The nanobody covered a mostly helical surface of the bacterial competence protein ComFB, where alanines and larger hydrophobic side chains lay among charged residues. All structures here were modeled, and every effect on binding is a prediction drawn from them, not a measurement.

Target sequence: MTIENLLVDTVKEVVEELYKERKDVCSCETCKNDIITYTLNQLRPRYADSELGRVITKVEMNQRQFRAEIIAIAMKAFDLVKQHPRHE

Starting nanobody: QVQLQESGGGLVQPGGSLRLSCAASGRIDGILAASWFRQAPGKEREFVAVAAWDSDSKFYADSVQGRFTVSRDDAKNTVYLQMNSLKPEDTAVYYCAILRELSSTRLRFYWGQGTQVTVSS

Here is the predicted structure of the unmutated complex.
Amino acid sequence: MTIENLLVDTVKEVVEELYKERKDVCSCETCKNDIITYTLNQLRPRYADSELGRVITKVEMNQRQFRAEIIAIAMKAFDLVKQHPRHE
Amino acid sequence: QVQLQESGGGLVQPGGSLRLSCAASGRIDGILAASWFRQAPGKEREFVAVAAWDSDSKFYADSVQGRFTVSRDDAKNTVYLQMNSLKPEDTAVYYCAILRELSSTRLRFYWGQGTQVTVSS
Repeated sequence: MTIENLLVDTVKEVVEELYKERKDVCSCETCKNDIITYTLNQLRPRYADSELGRVITKVEMNQRQFRAEIIAIAMKAFDLVKQHPRHE
Repeated sequence: QVQLQESGGGLVQPGGSLRLSCAASGRIDGILAASWFRQAPGKEREFVAVAAWDSDSKFYADSVQGRFTVSRDDAKNTVYLQMNSLKPEDTAVYYCAILRELSSTRLRFYWGQGTQVTVSS
């Protein structure tokens, strides 16, 4: 069992979907990772130490209000990276 | 489909205020975020503000932080942008944009046609 921040996969999915609509923002690995990292750092991390705990946590993270929160934070992150790209 | 209608733009002197409105109609279930973007002549469209749907969470571009406030009226399916302490650099066409969830893994932006805000003496 790997102990990891359970938000990582959810944030990555949100960022990938937003890139489909935000083609004006650089999608190189550095910029993408900056967006993901900023978004994760604005959220309280979610860890679980059992398989049941992981399932319960992921159900909670899929709630609409929580997804809306992640989306709004990610939109700010896209703006920050667009203004200050670190690539090249 | 979602239709967005912005209103409230106009000409205002520096230091003045305006309130923009964006009314959403059509297929409005599944909205996750409501936002404002702007585009000045000769510049790229830029983010202004976003409000998470059904939440108090709001985020702003650094250039407008403390001067602009985004809000919602859920009964009217309307999003507002209150703009205070306006500066000439705020002159732009302001676009309302909503982010709607089409399925558990697909997101789509819907955009209004824009409303002009001009800040000039």

Numbering runs sequentially along each chain and follows no antibody scheme. The binder's CDR1, CDR2 and framework lay along target residues R64 to K82, while CDR3 also reached target E17 to R22. The starting nanobody served as the first parent sequence.

## Mutant 1: L107→F

In CDR3, L107 rested against target E17 and I71, with a backbone hydrogen bond to E17. L107→F came out ahead in the prediction and became the parent sequence. The ring kept those contacts and reached target L18, which binder L99 gave up. Binder S104 gained a backbone hydrogen bond to target R67, and binder R106 a salt bridge to target E17. The larger side chain probably filled this hydrophobic patch better.

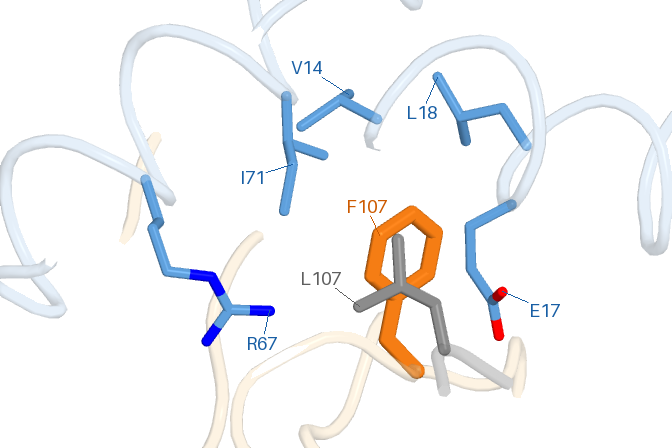
L107→F, with the old side chain in gray, the new one in orange, and target V14, E17, L18, R67 and I71 in blue. The close-ups each come from a single predicted structure, whose polar contacts are dashed; the text follows the consensus of the predictions, so the two can differ.

## Mutant 2: L32→F, S104→T, F109→M

Binder L32 in CDR1 touched target R64 and I71. In CDR3, S104 bonded to target R67, and F109 lay against target E21 and M75. The prediction put this mutant far behind the parent sequence. F32 added target R67 and A68, and T104 kept the backbone bond, but M109 lost target M75, and binder E101 and R106 lost their salt bridges. Losing the ring at 109 may have mattered, though no edit was isolated.

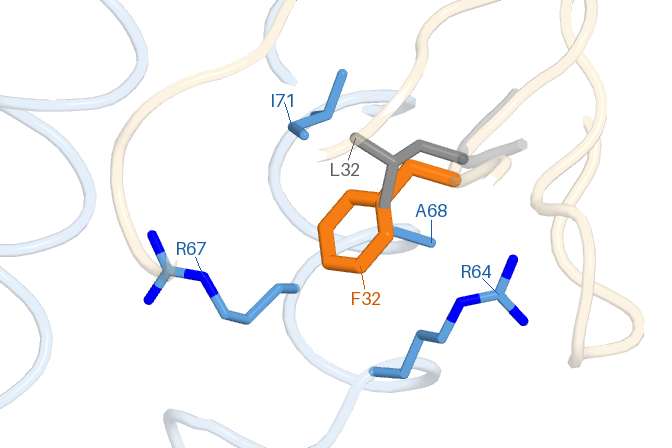
L32→F beside target R64, R67, A68 and I71.

## Mutant 3: L32→I

This edit changed only the leucine that touched target R64 and I71. It came out behind in the prediction. I32 kept target I71 but exchanged R64 for R67 and A68. Since the two side chains are equal in size, branching nearer the backbone may have fitted less well.

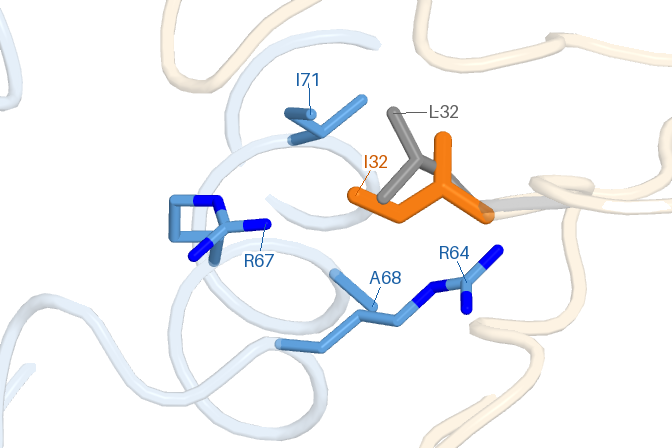
L32→I with target R64, R67, A68 and I71.

## Mutant 4: F107→Q

Binder F107 sat against target E17, L18 and I71. With glutamine there, the design fell far behind in the prediction. Q107 only grazed the target, and binder E101 and S104 lost their bonds to target R67. A polar amide was probably a poor replacement for a ring covering leucine and isoleucine.

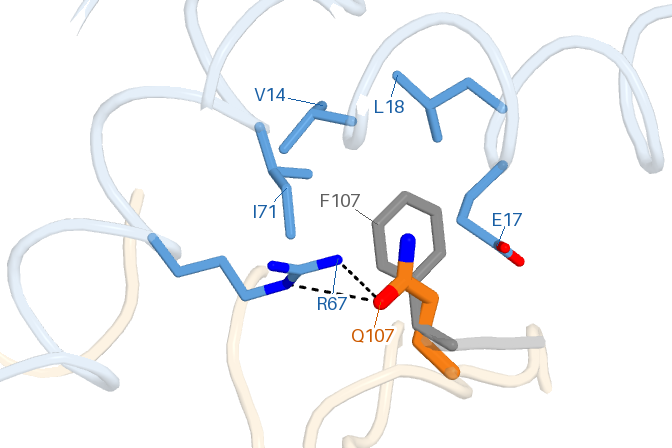
F107→Q among target V14, E17, L18, R67 and I71.

## Mutant 5: S57→R, F59→W, S104→D

In CDR2, S57 hardly reached target E69, while F59 covered target A72, I73 and K76. Binder S104 had its backbone bond to target R67. Together the edits came out far behind in the prediction. R57 formed a salt bridge with target E69 and W59 kept the old contacts, but D104 lost the backbone bond and binder R106 its salt bridge. A disturbed CDR3 may have outweighed the new charge pair, although the bulkier W59 could also have contributed.

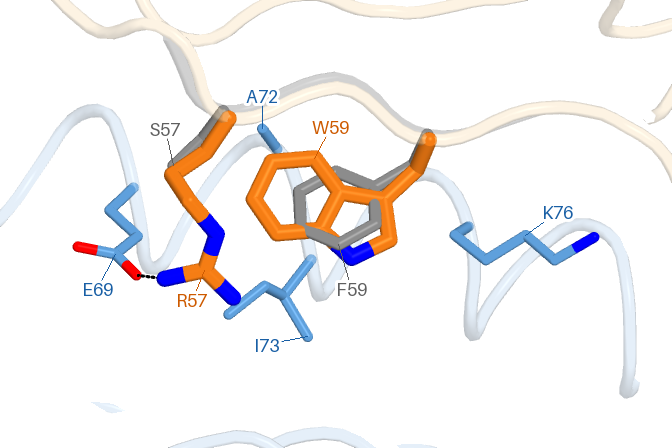
F59→W and S57→R with target E69, A72, I73 and K76.

## Mutant 6: R108→K

R108 in CDR3 made only glancing contact with target E21. The lysine mutant drew about level in the prediction and was not kept. K108 was just as peripheral and carried the same charge, which likely explained the tie.

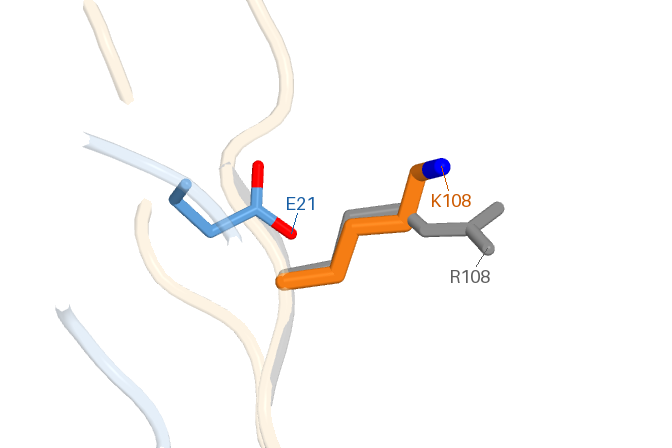
R108→K near target E21.

## Mutant 7: L32→V, S104→R, F109→Y

Binder L32 met target R64 and I71, S104 bonded to target R67, and F109 touched target E21 and M75. This combination finished far behind in the prediction. The binder could not be placed reliably, so there were no contacts to explain the result.

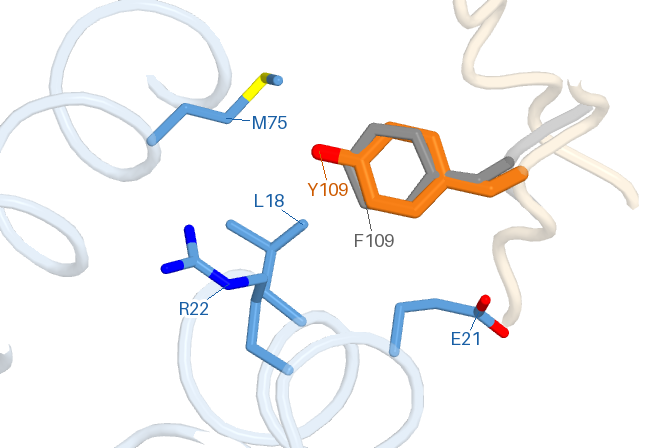
F109→Y with target L18, E21, R22 and M75.

## Mutant 8: T105→L, F107→L, F109→W

Within CDR3, T105 skimmed target E13, E17 and R67, F107 covered target E17, L18 and I71, and F109 met target E21 and M75. The mutant came out far behind in the prediction. The binder sat differently, with L105 on target Q42 and L43, L107 on target E69, and W109 on target Q65, A68 and E69. Undoing the earlier gain at 107 probably contributed, but leucine there had allowed the original placement in the starting nanobody.

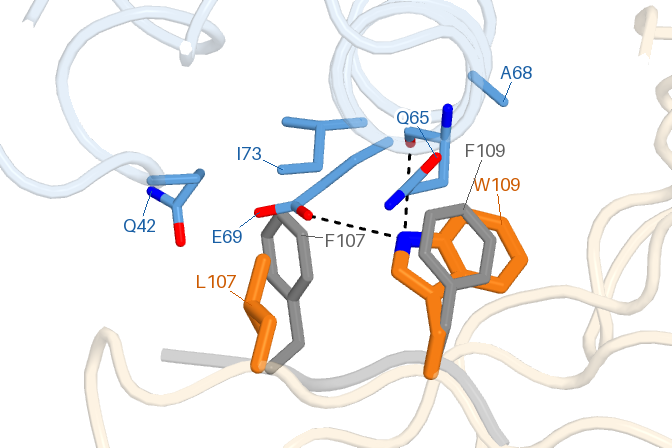
F107→L and F109→W, with the old binder laid onto the new pose, near target Q42, Q65, A68, E69 and I73.

## Mutant 9: A52→V, D56→P, L99→I

In CDR2, A52 touched target A68 and D56 had no lasting contact, while L99 in CDR3 touched target I71. The prediction placed this mutant ahead, and all three edits joined F107 in the parent sequence. V52 spanned target A68 and E69, P56 stayed off the target, and I99 shifted to target M75. Binder F109 gained target L18, while binder L32 lost target I71. Closer packing or a loop stiffened by proline could have helped, but the credit could not be divided.

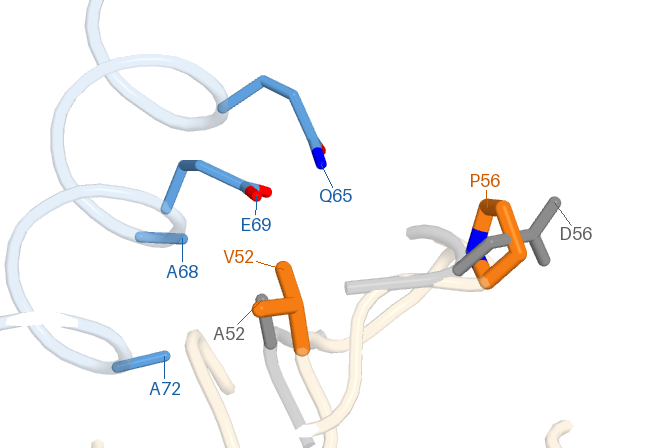
A52→V and D56→P with target Q65, A68, E69 and A72.

## Mutant 10: G30→Y, V50→L, V52→Y

G30 in CDR1 brushed target R64. In CDR2, V50 lay on target A72 and M75, and V52 on target A68 and E69. Enlarging all three left the design far behind in the prediction. No dependable placement emerged. One possible cause was too much bulk where CDR2 approached the target's alanines.

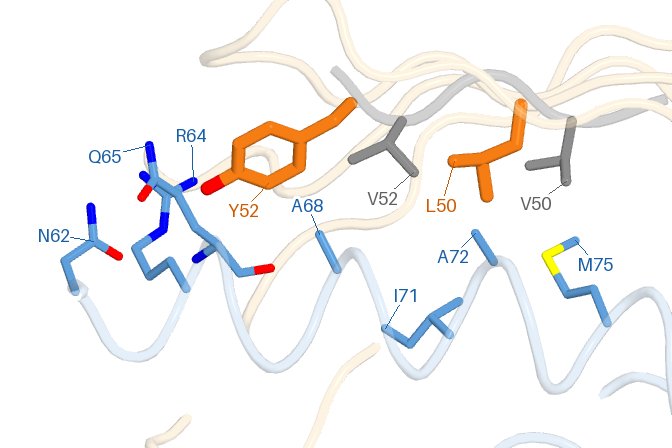
V52→Y and V50→L with target Q65, A68, I71, A72 and M75.

## Mutant 11: S55→T

S55 in CDR2 lay at the fringe of target Q65 and E69. The prediction was essentially unchanged, and the parent sequence stayed. T55 scarcely met target E69, so its extra methyl group probably had little to act on.

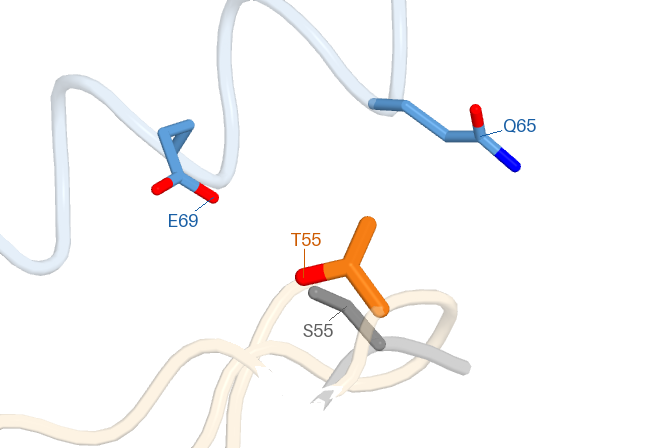
S55→T near target Q65 and E69.

## Mutant 12: E101→P

E101 in CDR3 formed a salt bridge with target R67. Proline came out neither ahead nor behind in the prediction and was not carried forward. P101 had no persistent target contact. The salt bridge was apparently dispensable, or a stiffer loop made up for its loss.

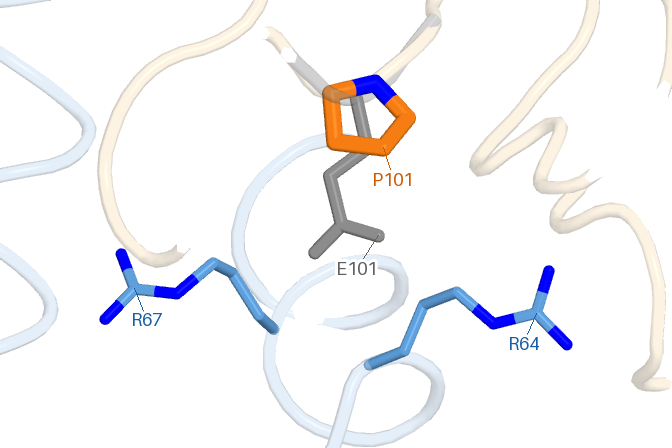
E101→P near target R64 and R67.

## Mutant 13: G30→Q, I31→S, V50→T

Binder G30 and I31 lightly touched target R64, and binder V50 rested on target A72 and M75. In the prediction, this set ended up behind the parent sequence. Q30 settled against target R64 and S31 stayed marginal, while T50 kept target A72 but lost M75. A hydroxyl in this hydrophobic spot was a plausible cost, though the CDR1 edits could not be ruled out.

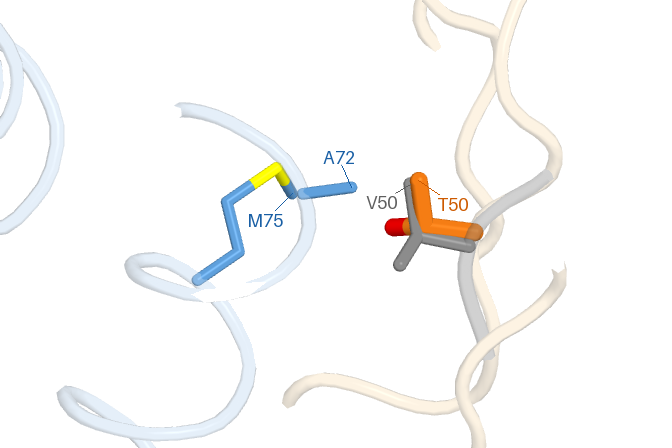
V50→T with target A72 and M75.

## Mutant 14: V50→A

Here the valine over target A72 and M75 was shortened on its own. The mutant came out behind in the prediction. A50 hardly reached either residue, and binder F59 lost target K76. Binder S35 picked up target M75, while binder E46 came near the like-charged target D79. Alanine probably left the site underfilled.

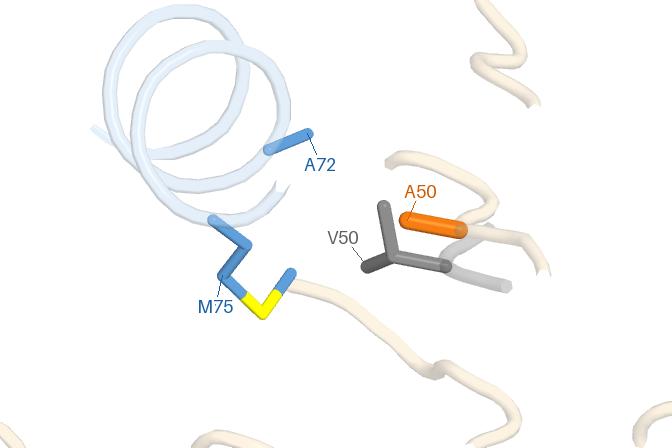
V50→A facing target A72 and M75.

## Mutant 15: V50→F, F59→L, F109→N

Binder V50 touched target A72 and M75, F59 covered target A72, I73 and K76, and F109 met target L18, E21 and M75. These edits sent the design far behind in the prediction. Its position on the target was too uncertain to read contacts from. Crowding at 50 and removal of the rings at 59 and 109 were all possible causes.

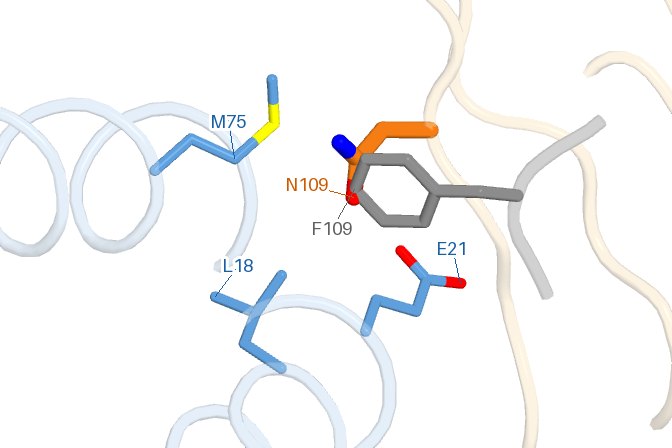
F109→N with target L18, E21 and M75.

## Mutant 16: R106→Q

In the current parent sequence, R106 of CDR3 leaned on target E17. Glutamine finished roughly even in the prediction and was not adopted. Q106 made the same contact, suggesting that a positive charge was not needed here.

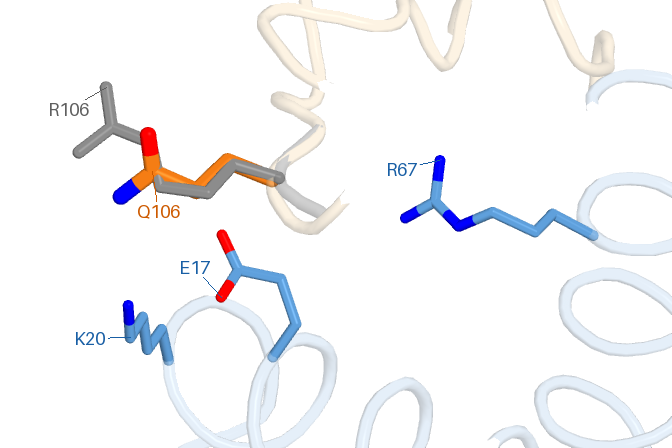
R106→Q with target E17, K20 and R67.

## Mutant 17: V50→M

This edit lengthened the binder side chain that met target A72 and M75. It came out far behind in the prediction. M50 touched target A68 and A72 but lost M75, and its neighbors shifted, with binder V52 trading target E69 for Q65 and binder F59 trading target I73 for E69. Methionine was likely too long to fit without disturbing CDR2.

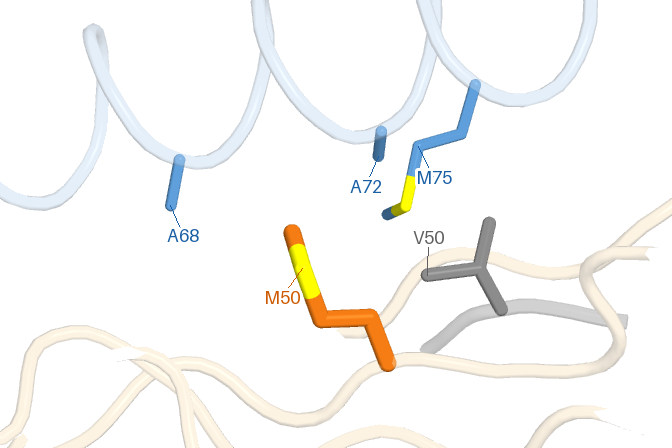
V50→M with target A68, A72 and M75.

## The resulting design

Mutant 9 was the best overall. Carrying A52→V, D56→P, L99→I and L107→F, it came out far ahead of the starting nanobody in the prediction, with a confidently modeled interface.

Final sequence: QVQLQESGGGLVQPGGSLRLSCAASGRIDGILAASWFRQAPGKEREFVAVAVWDSPSKFYADSVQGRFTVSRDDAKNTVYLQMNSLKPEDTAVYYCAIIRELSSTRFRFYWGQGTQVTVSS

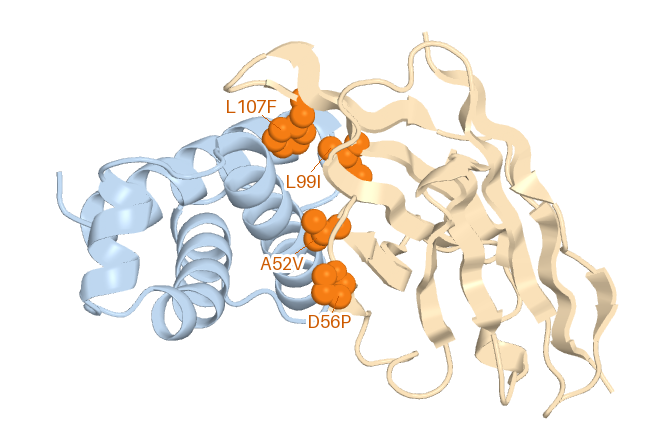
The whole final complex, with the target in pale blue, the binder in pale orange, and side chains that differ from the start as orange spheres.

## What this target wants

The predictions favored closely fitted hydrophobic side chains. At binder position 107, phenylalanine covered target V14, E17, L18 and I71 and did better than leucine or glutamine. At binder 50, valine over target A72 and M75 did better than either alanine or methionine. At binder 32, beside target R64, leucine was preferred to isoleucine. Binder V52, P56 and I99 were favored as a group.

Binder F59 and F109 also carried the modeled interface, although they were replaced only alongside other edits. The framework went untested: its F37 and F47 met target M75, and its E44 and D62 paired with target K82 and K76, respectively. The single edits at binder 55, 101, 106 and 108 made little predicted difference.

The predictions argued against a polar side chain at binder 107, a change of size at 50, and combinations that added bulk to CDR2 or replaced F109.